The target is a toprim domain-containing protein from Novosphingobium, and the sequence used here may be a single domain of it. Its binding site consists of a strand that the binder pairs with, a neighbouring helix and the loops around them.

Target sequence: MAIAEGFEDAAAFTRLTGVTCWAAMGAARLPLLKLPKELHTLIIAKDNDAPGQNAAHQATKTYARPGLRISRRSPNSGIDWAEFNEWINRRRSSIGE

Starting minibinder, 92 residues: LPSLREVAREALAAVERDPSTRTTIDQTFRIVARAMELAGRNLDLTLNFDKNGRIDAVTLESGGMRREARGLRSPREVILFAYRAARAMAAN

A model of the two together, with the target as the first chain:
Amino acid sequence: MAIAEGFEDAAAFTRLTGVTCWAAMGAARLPLLKLPKELHTLIIAKDNDAPGQNAAHQATKTYARPGLRISRRSPNSGIDWAEFNEWINRRRSSIGE
Amino acid sequence: LPSLREVAREALAAVERDPSTRTTIDQTFRIVARAMELAGRNLDLTLNFDKNGRIDAVTLESGGMRREARGLRSPREVILFAYRAARAMAAN
């Protein structure tokens, strides 16, 4: 499973990757989610700005536990996953066909 | 602003004083964050925690580049790998 700061970011991450993503509804809330007990892999779908990097860092420290793999994933373009999804959609429209 | 080597030197000293997993996470992130500033692009970090809650594997990935170490046995090994991987990725 994945986690993201905003609802639009979580929806964009799932649309682009097929991975279920929970929205924390704020950078400060990203480390405060109640994750599933039997989780073996956590993906942090982070924003590319300094608050987003810090939120991902705090979440990493909070969720670190035996037997867990924690991955941080950045959008390839834009500040966040919602912007990246929009950027991809615009490129598909601009390229046409 | 400190060089990537200076950040790594400080990180090694920090984990020598406090070898906790929390400190190791903090210092690994400082190295990766500095490398992202120098490279002008994102580096995706993955940490694996073993049955004792210690970091035993690190992956750093950017675009088509990927570096991974597994079976890490100490915070020092984690920091040294993170530095070498981040340096290699920042140079490209």

All structures and outcomes here come from computation, and none is an experimental result.

In the starting design, the binder's first strand (D44 to D50) runs alongside target residues G67 to S74, joined by backbone hydrogen bonds. The binder's second helix presents R22, I25, D26 and F29 to the target helix carrying H57 and K61. Each new design makes one or more swaps in the current lead, the best binder so far, and is compared with it.

What does R22->E + N48->K + D50->Y do to the starting design?

Prediction: A large loss, so the starting design remains the current lead. Before the swaps, binder R22 sits near the similarly charged target K61, binder N48 rests against target R69, and binder D50 bonds to target G67 through the backbone. Afterwards the binder cannot be placed reliably. Glutamate might suit target K61, while lysine might repel target R69, but the effects cannot be separated.

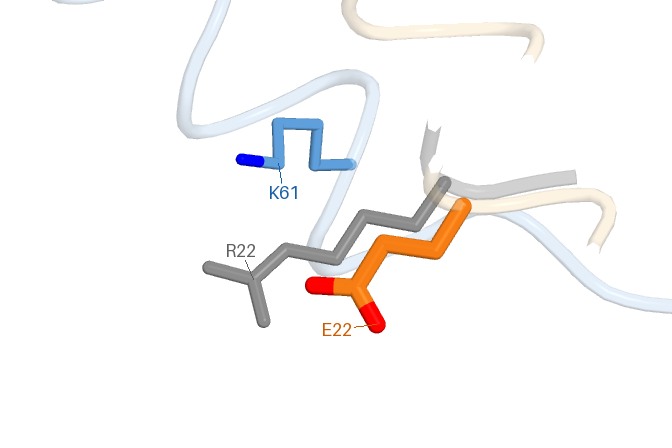
R22->E beside target K61, with the old side chain in gray, the new one in orange and the target in blue. Dashes in these pictures mark polar contacts in a single prediction; the text counts only contacts that most of the models share.

How does T59->I, in the binder's second strand, fare?

Prediction: It ranks better and becomes the current lead. Threonine has no lasting target contact, whereas isoleucine just grazes target R69. Elsewhere, binder R22 gains a hydrogen bond to the backbone of target K61, and binder M36 settles against target Q53. Around target R69, binder N48 loses its contact and binder R70 replaces R66 as the nearby positive charge. Isoleucine suits strands, so the benefit may come from a small adjustment of the fold more than from its own light touch.

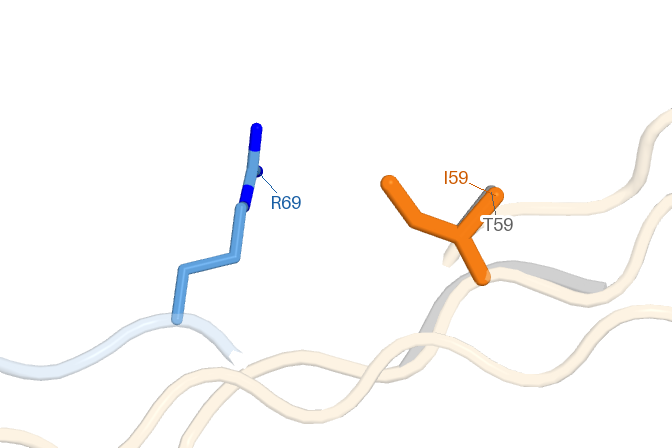
T59->I shown with target R69.

What follows from F29->D + M36->E + L45->K?

Prediction: A gain, and all three swaps are carried forward. On the binder helix, F29 lies against target H57 and R72. Aspartate keeps the contact with H57, adds a hydrogen bond to it and forms a salt bridge with R72. Binder E36 only brushes target Q53, where methionine made fuller contact, and binder I25 now reaches target T60. On the strand, binder K45 keeps leucine's backbone bond to target R72, though it brings a like charge close. The new polar pairing at 29 is a plausible source of the gain, but this design does not isolate it.

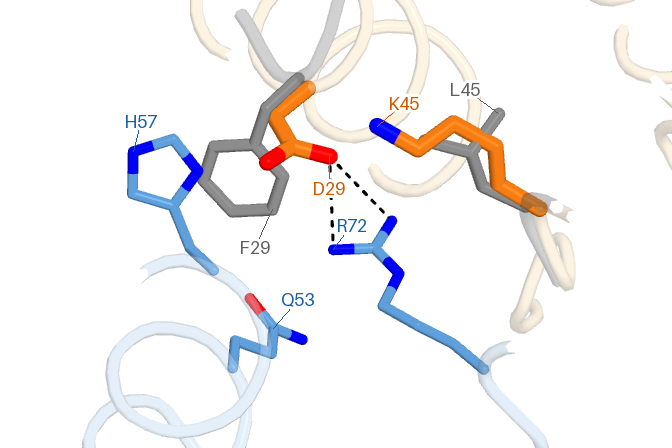
F29->D and L45->K with target Q53, H57 and R72.

Where does R66->Y, in the binder's third strand, rank?

Prediction: Far worse, and the current lead stays. Binder R66 has no persistent contact with the target, yet with tyrosine there the complex has no dependable arrangement. The contacts do not explain this loss.

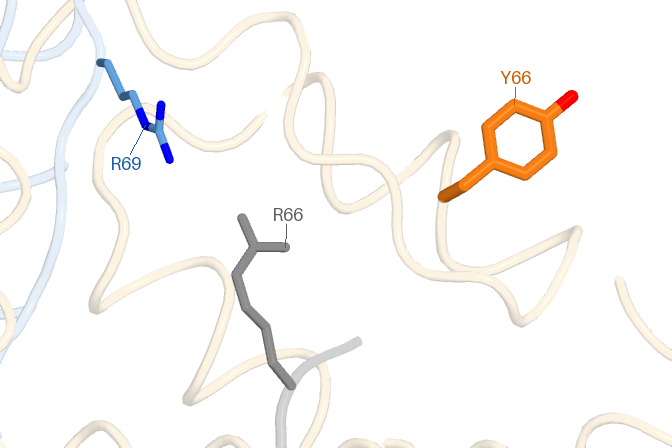
R66->Y, overlaid on the earlier design's pose, with target R69.

What happens with R22->S + G63->P?

Prediction: The pair brings a large loss and is dropped. In the current lead, binder R22 leans on target K61 despite their shared charge, and binder G63 lies in a loop without a regular target partner. The variant finds no convincing position on the target. Proline restricts a backbone much more than glycine does, but there are no new contacts to show whether that matters here.

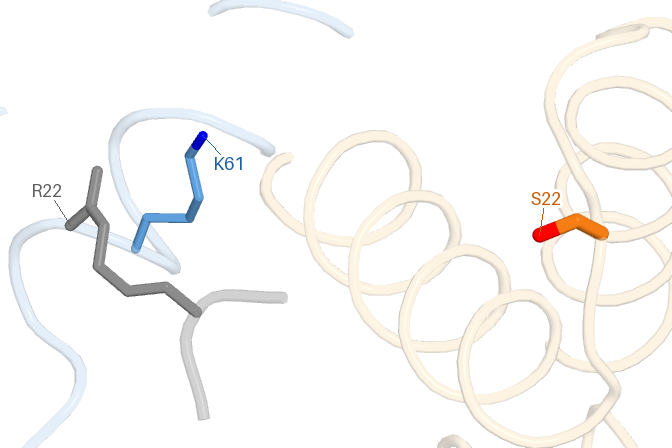
R22->S, overlaid on the earlier design's pose, with target K61.

How does R22->S + A57->G compare?

Prediction: It ranks about the same and is not adopted. Binder S22 makes a hydrogen bond to target K61, replacing the contact between two positive side chains. Position 57, in the binder's second strand, has no settled target contact as alanine or glycine. Serine can evidently be accommodated at 22, although a more agreeable contact does not guarantee a better design.

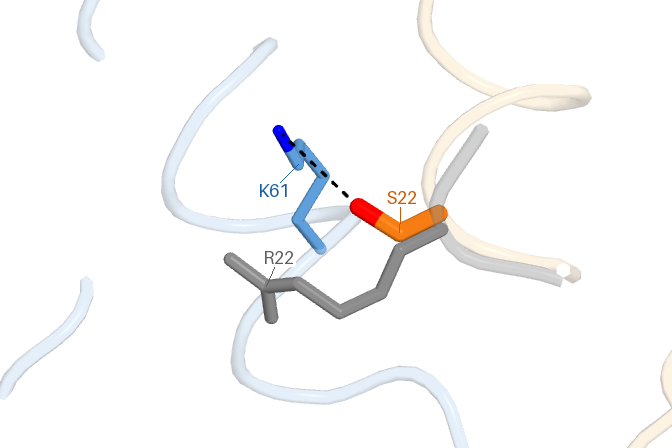
R22->S next to target K61.

What is the effect of E36->Q, on the binder's second helix?

Prediction: Essentially no change, so E36 stays. Glutamate and glutamine both only skim target Q53. The swap removes a charge while keeping nearly the same shape, which suggests that the charge matters little at this edge of the interface.

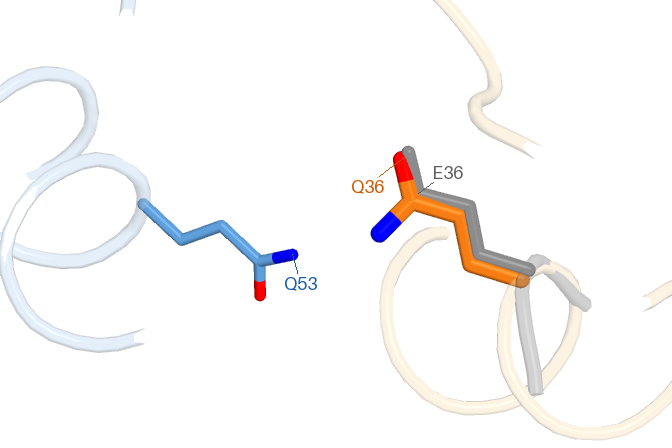
E36->Q shown with target Q53.

What does K45->W + T46->W do in the binder's first strand?

Prediction: The design ranks far worse and is set aside. Binder K45 pairs with the backbone of target R72, while binder T46 lies against target R69 and S71 and hydrogen-bonds to S71 and R73. With the tryptophans, no trustworthy complex emerges. Two bulky rings may crowd the paired strands, and threonine's hydroxyl is gone as well. Either swap, or both, could be responsible.

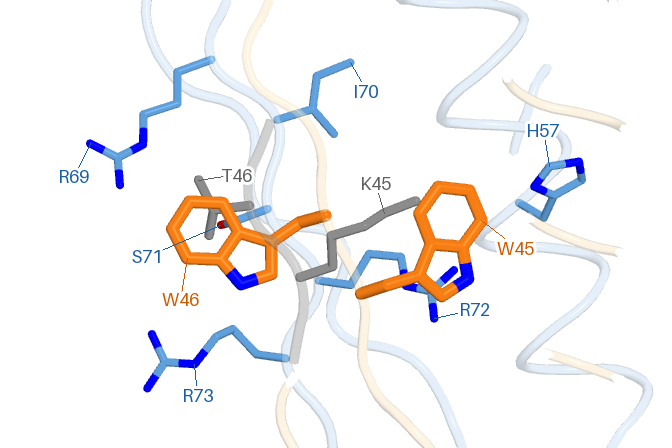
K45->W and T46->W with target H57, R69, I70, S71, R72 and R73.

How does D44->R + L47->M, on the same strand, turn out?

Prediction: A large loss, leaving the current lead in place. Binder D44 touches target R72 and R73 and hydrogen-bonds to both the backbone and side chain of target S74. Binder L47 shares a backbone bond with target I70. The variant's placement is too uncertain to assign contacts. Putting arginine beside two target arginines is a likely source of repulsion, though methionine may also contribute.

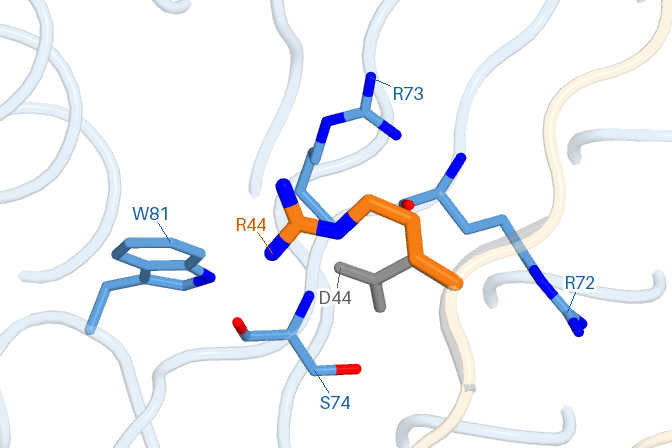
D44->R, overlaid on the earlier design's pose, with target R72, R73, S74 and W81.

What comes of R22->S + L60->V + G63->P?

Prediction: The ranking holds about level, and the swaps are not kept. Binder S22 again hydrogen-bonds to target K61 in place of arginine's contact. Binder V60, like leucine, has no stable target partner, and binder P63 newly grazes target N76. Binder D44 loses its bond to the side chain of target S74. This design differs from the poorly ranked R22->S + G63->P only by valine in the second strand, so that pair's effect depends on its surroundings, in a way the contacts do not reveal.

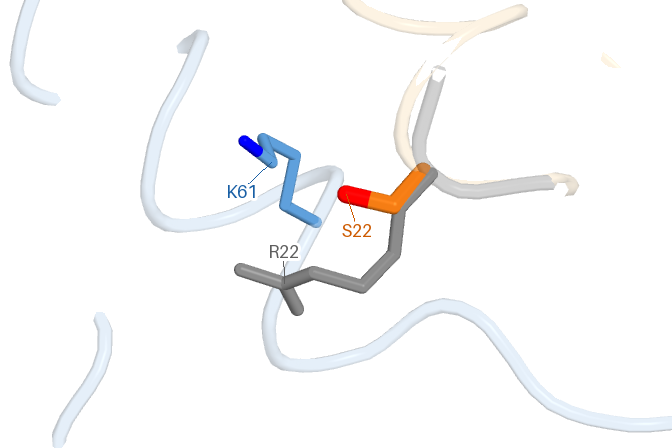
R22->S shown with target K61.

Where does F49->E leave the design?

Prediction: Far below the current lead, which keeps F49. Near the end of the binder's first strand, this phenylalanine nestles against target A64, L68 and I70, while its backbone bonds to target G67 and L68. Glutamate leaves the binder without a credible docking position. This single swap suggests that the nonpolar patch needs a hydrophobic partner and offers little to compensate for burying a charge.

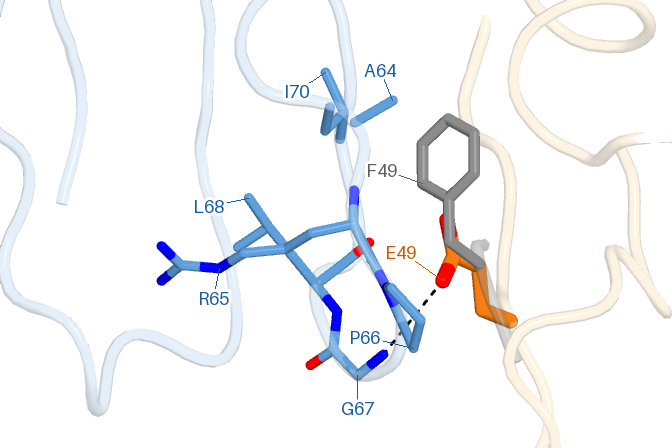
F49->E with target A64, R65, P66, G67, L68 and I70.

What does D26->Y change on the binder's second helix?

Prediction: It causes a large loss and is discarded. Binder D26 touches target H57 and K61, with a hydrogen bond to the histidine and a salt bridge to the lysine. Tyrosine only rests against H57. Binder D29 also loses its packing with target H57, and binder D44 loses its contact with target R72 and its bond to the side chain of target S74. A new bond from binder N42 to the backbone of target P75 does not make up the difference. The small acid appears to serve both helix residues in a way the ring cannot.

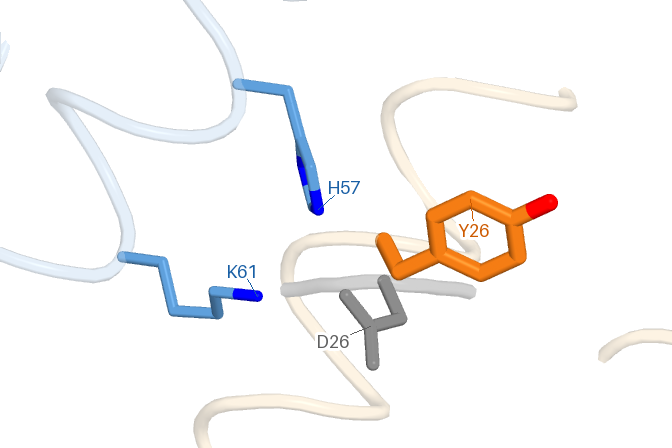
D26->Y with target H57 and K61.

And how does D29->Y fare, one helical turn along?

Prediction: It ranks far worse, so D29 is retained. Tyrosine lies against target H57, T60 and R72, but gives up aspartate's hydrogen bond to H57 and salt bridge with R72. Packing is also lost between binder I25 and target T60, binder D26 and target H57, and binder D44 and target R72. Charge pairing seems more useful here than aromatic bulk, consistent with the earlier predicted gain in the design that replaced F29.

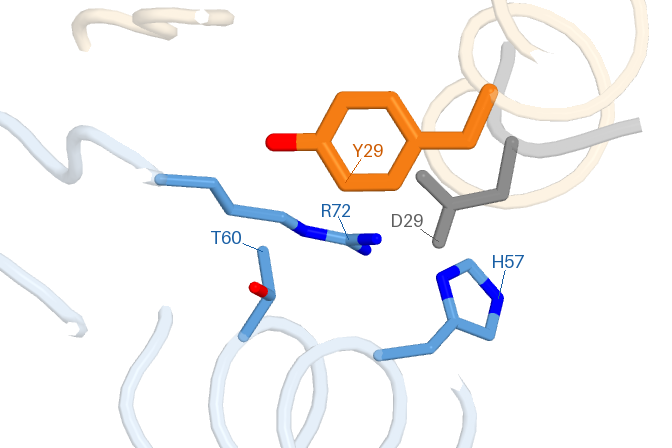
D29->Y with target H57, T60 and R72.

What is the result of R22->F + L47->V?

Prediction: A large loss, and neither swap is taken up. In the current lead, binder R22 contacts target K61 and binder L47 pairs with the backbone of target I70. The new design has no well-defined bound position. Valine can make the same backbone bonds as leucine, so these contacts neither explain the loss nor single out a swap.

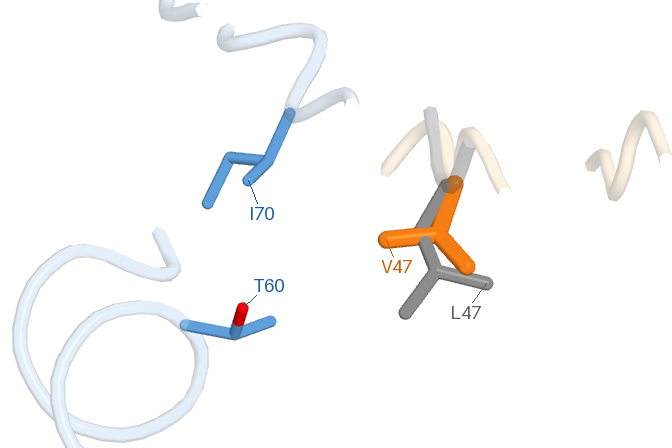
L47->V with target T60 and I70.

How does D26->E + F49->I + G53->A rank?

Prediction: Far worse, and the current lead is unchanged. The swaps alter binder D26, which bonds to target H57 and K61, binder F49, which covers the nonpolar patch, and binder G53, a loop residue lightly touching target P66. No reliable complex results. Each change looks mild, but glutamate is longer, isoleucine lacks the flat ring and alanine is less flexible. Preserving charge and hydrophobicity is apparently not enough in this combination.

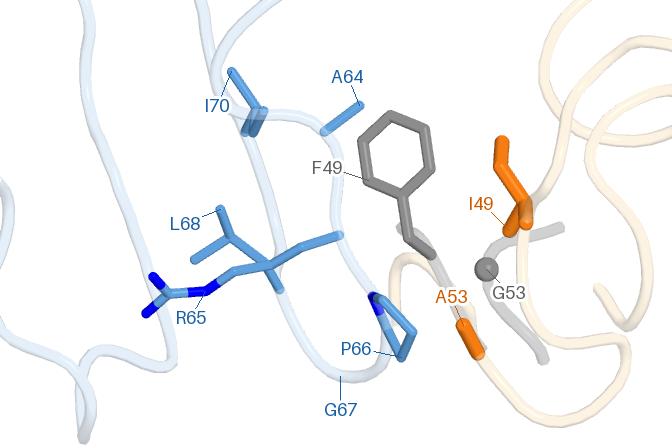
F49->I and G53->A, overlaid on the earlier design's pose, with target A64, R65, P66, G67, L68 and I70.

What happens with R22->S + T28->I, both on the binder's second helix?

Prediction: A gain, making this the current lead. Binder S22 trades arginine's like-charge contact for a hydrogen bond to target K61. Binder position 28 has no consistent target contact before or after, and binder D44 loses its packing against target R72. Since the other S22 designs bring no predicted gain, I28 may be helping, perhaps because isoleucine suits a helix better than threonine. It is not tested alone, however.

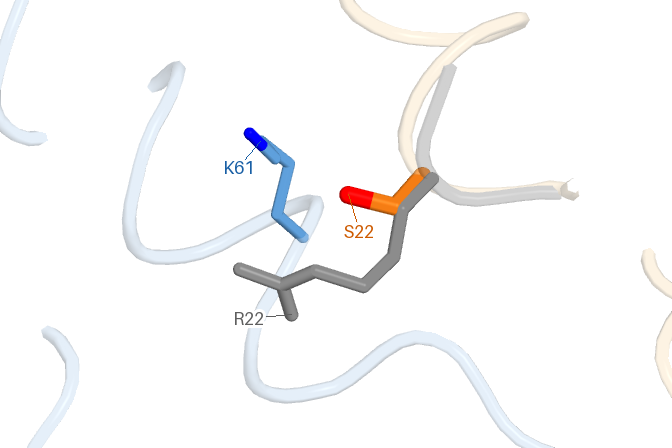
R22->S beside target K61.

What does D26->F + D29->F do?

Prediction: The design ranks far worse, and both aspartates stay. Each hydrogen-bonds to target H57, with binder D26 forming a salt bridge to target K61 and binder D29 to target R72. With phenylalanines, the binder has no dependable fit. The rings can supply neither interaction, a likely explanation that agrees with the separate tyrosine swaps.

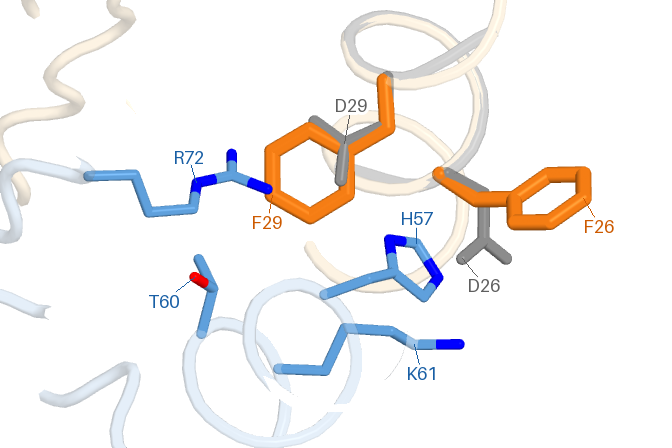
D26->F and D29->F, overlaid on the earlier design's pose, with target H57, T60, K61 and R72.

The best design overall carries R22->S + T28->I + F29->D + M36->E + L45->K + T59->I. It ranks far better than the start, and its interface is predicted with confidence.

Final sequence: LPSLREVAREALAAVERDPSTSTTIDQIDRIVARAEELAGRNLDKTLNFDKNGRIDAVILESGGMRREARGLRSPREVILFAYRAARAMAAN

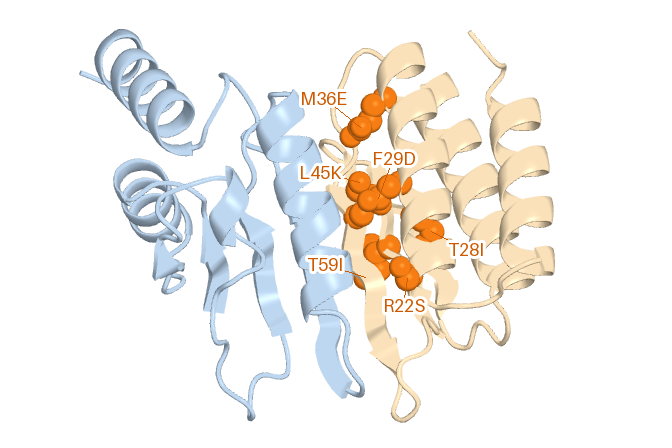
The final complex, with the target in pale blue, the binder in pale orange and side chains that differ from the start as orange spheres.

Against this target, the predictions favor a binder strand whose backbone at positions 45, 47, 49 and 50 pairs with the target strand from G67 to R72. At one end, binder F49 covers target A64, L68 and I70. At the other, binder D44 meets target R73 and S74, and binder N42 hydrogen-bonds to target N48. Between them, the small hydroxyl-bearing binder T46 bonds to target S71.

On the binder helix, the predictions favor short acidic side chains at 26 and 29, facing target H57, K61 and R72. Hydrophobic binder I25 lies against target T60 and K61, and binder S22 offers that lysine a hydrogen bond. Position 36 accepts glutamate or glutamine. Outside the main interface, isoleucine is favored at binder position 59 and possibly at 28.

The clearest things to avoid in the binder are aromatic rings at 26 or 29, an acid at 49 and tyrosine at 66. Combined swaps also caution, less directly, against a positive charge at 44 and bulky residues at 45 and 46.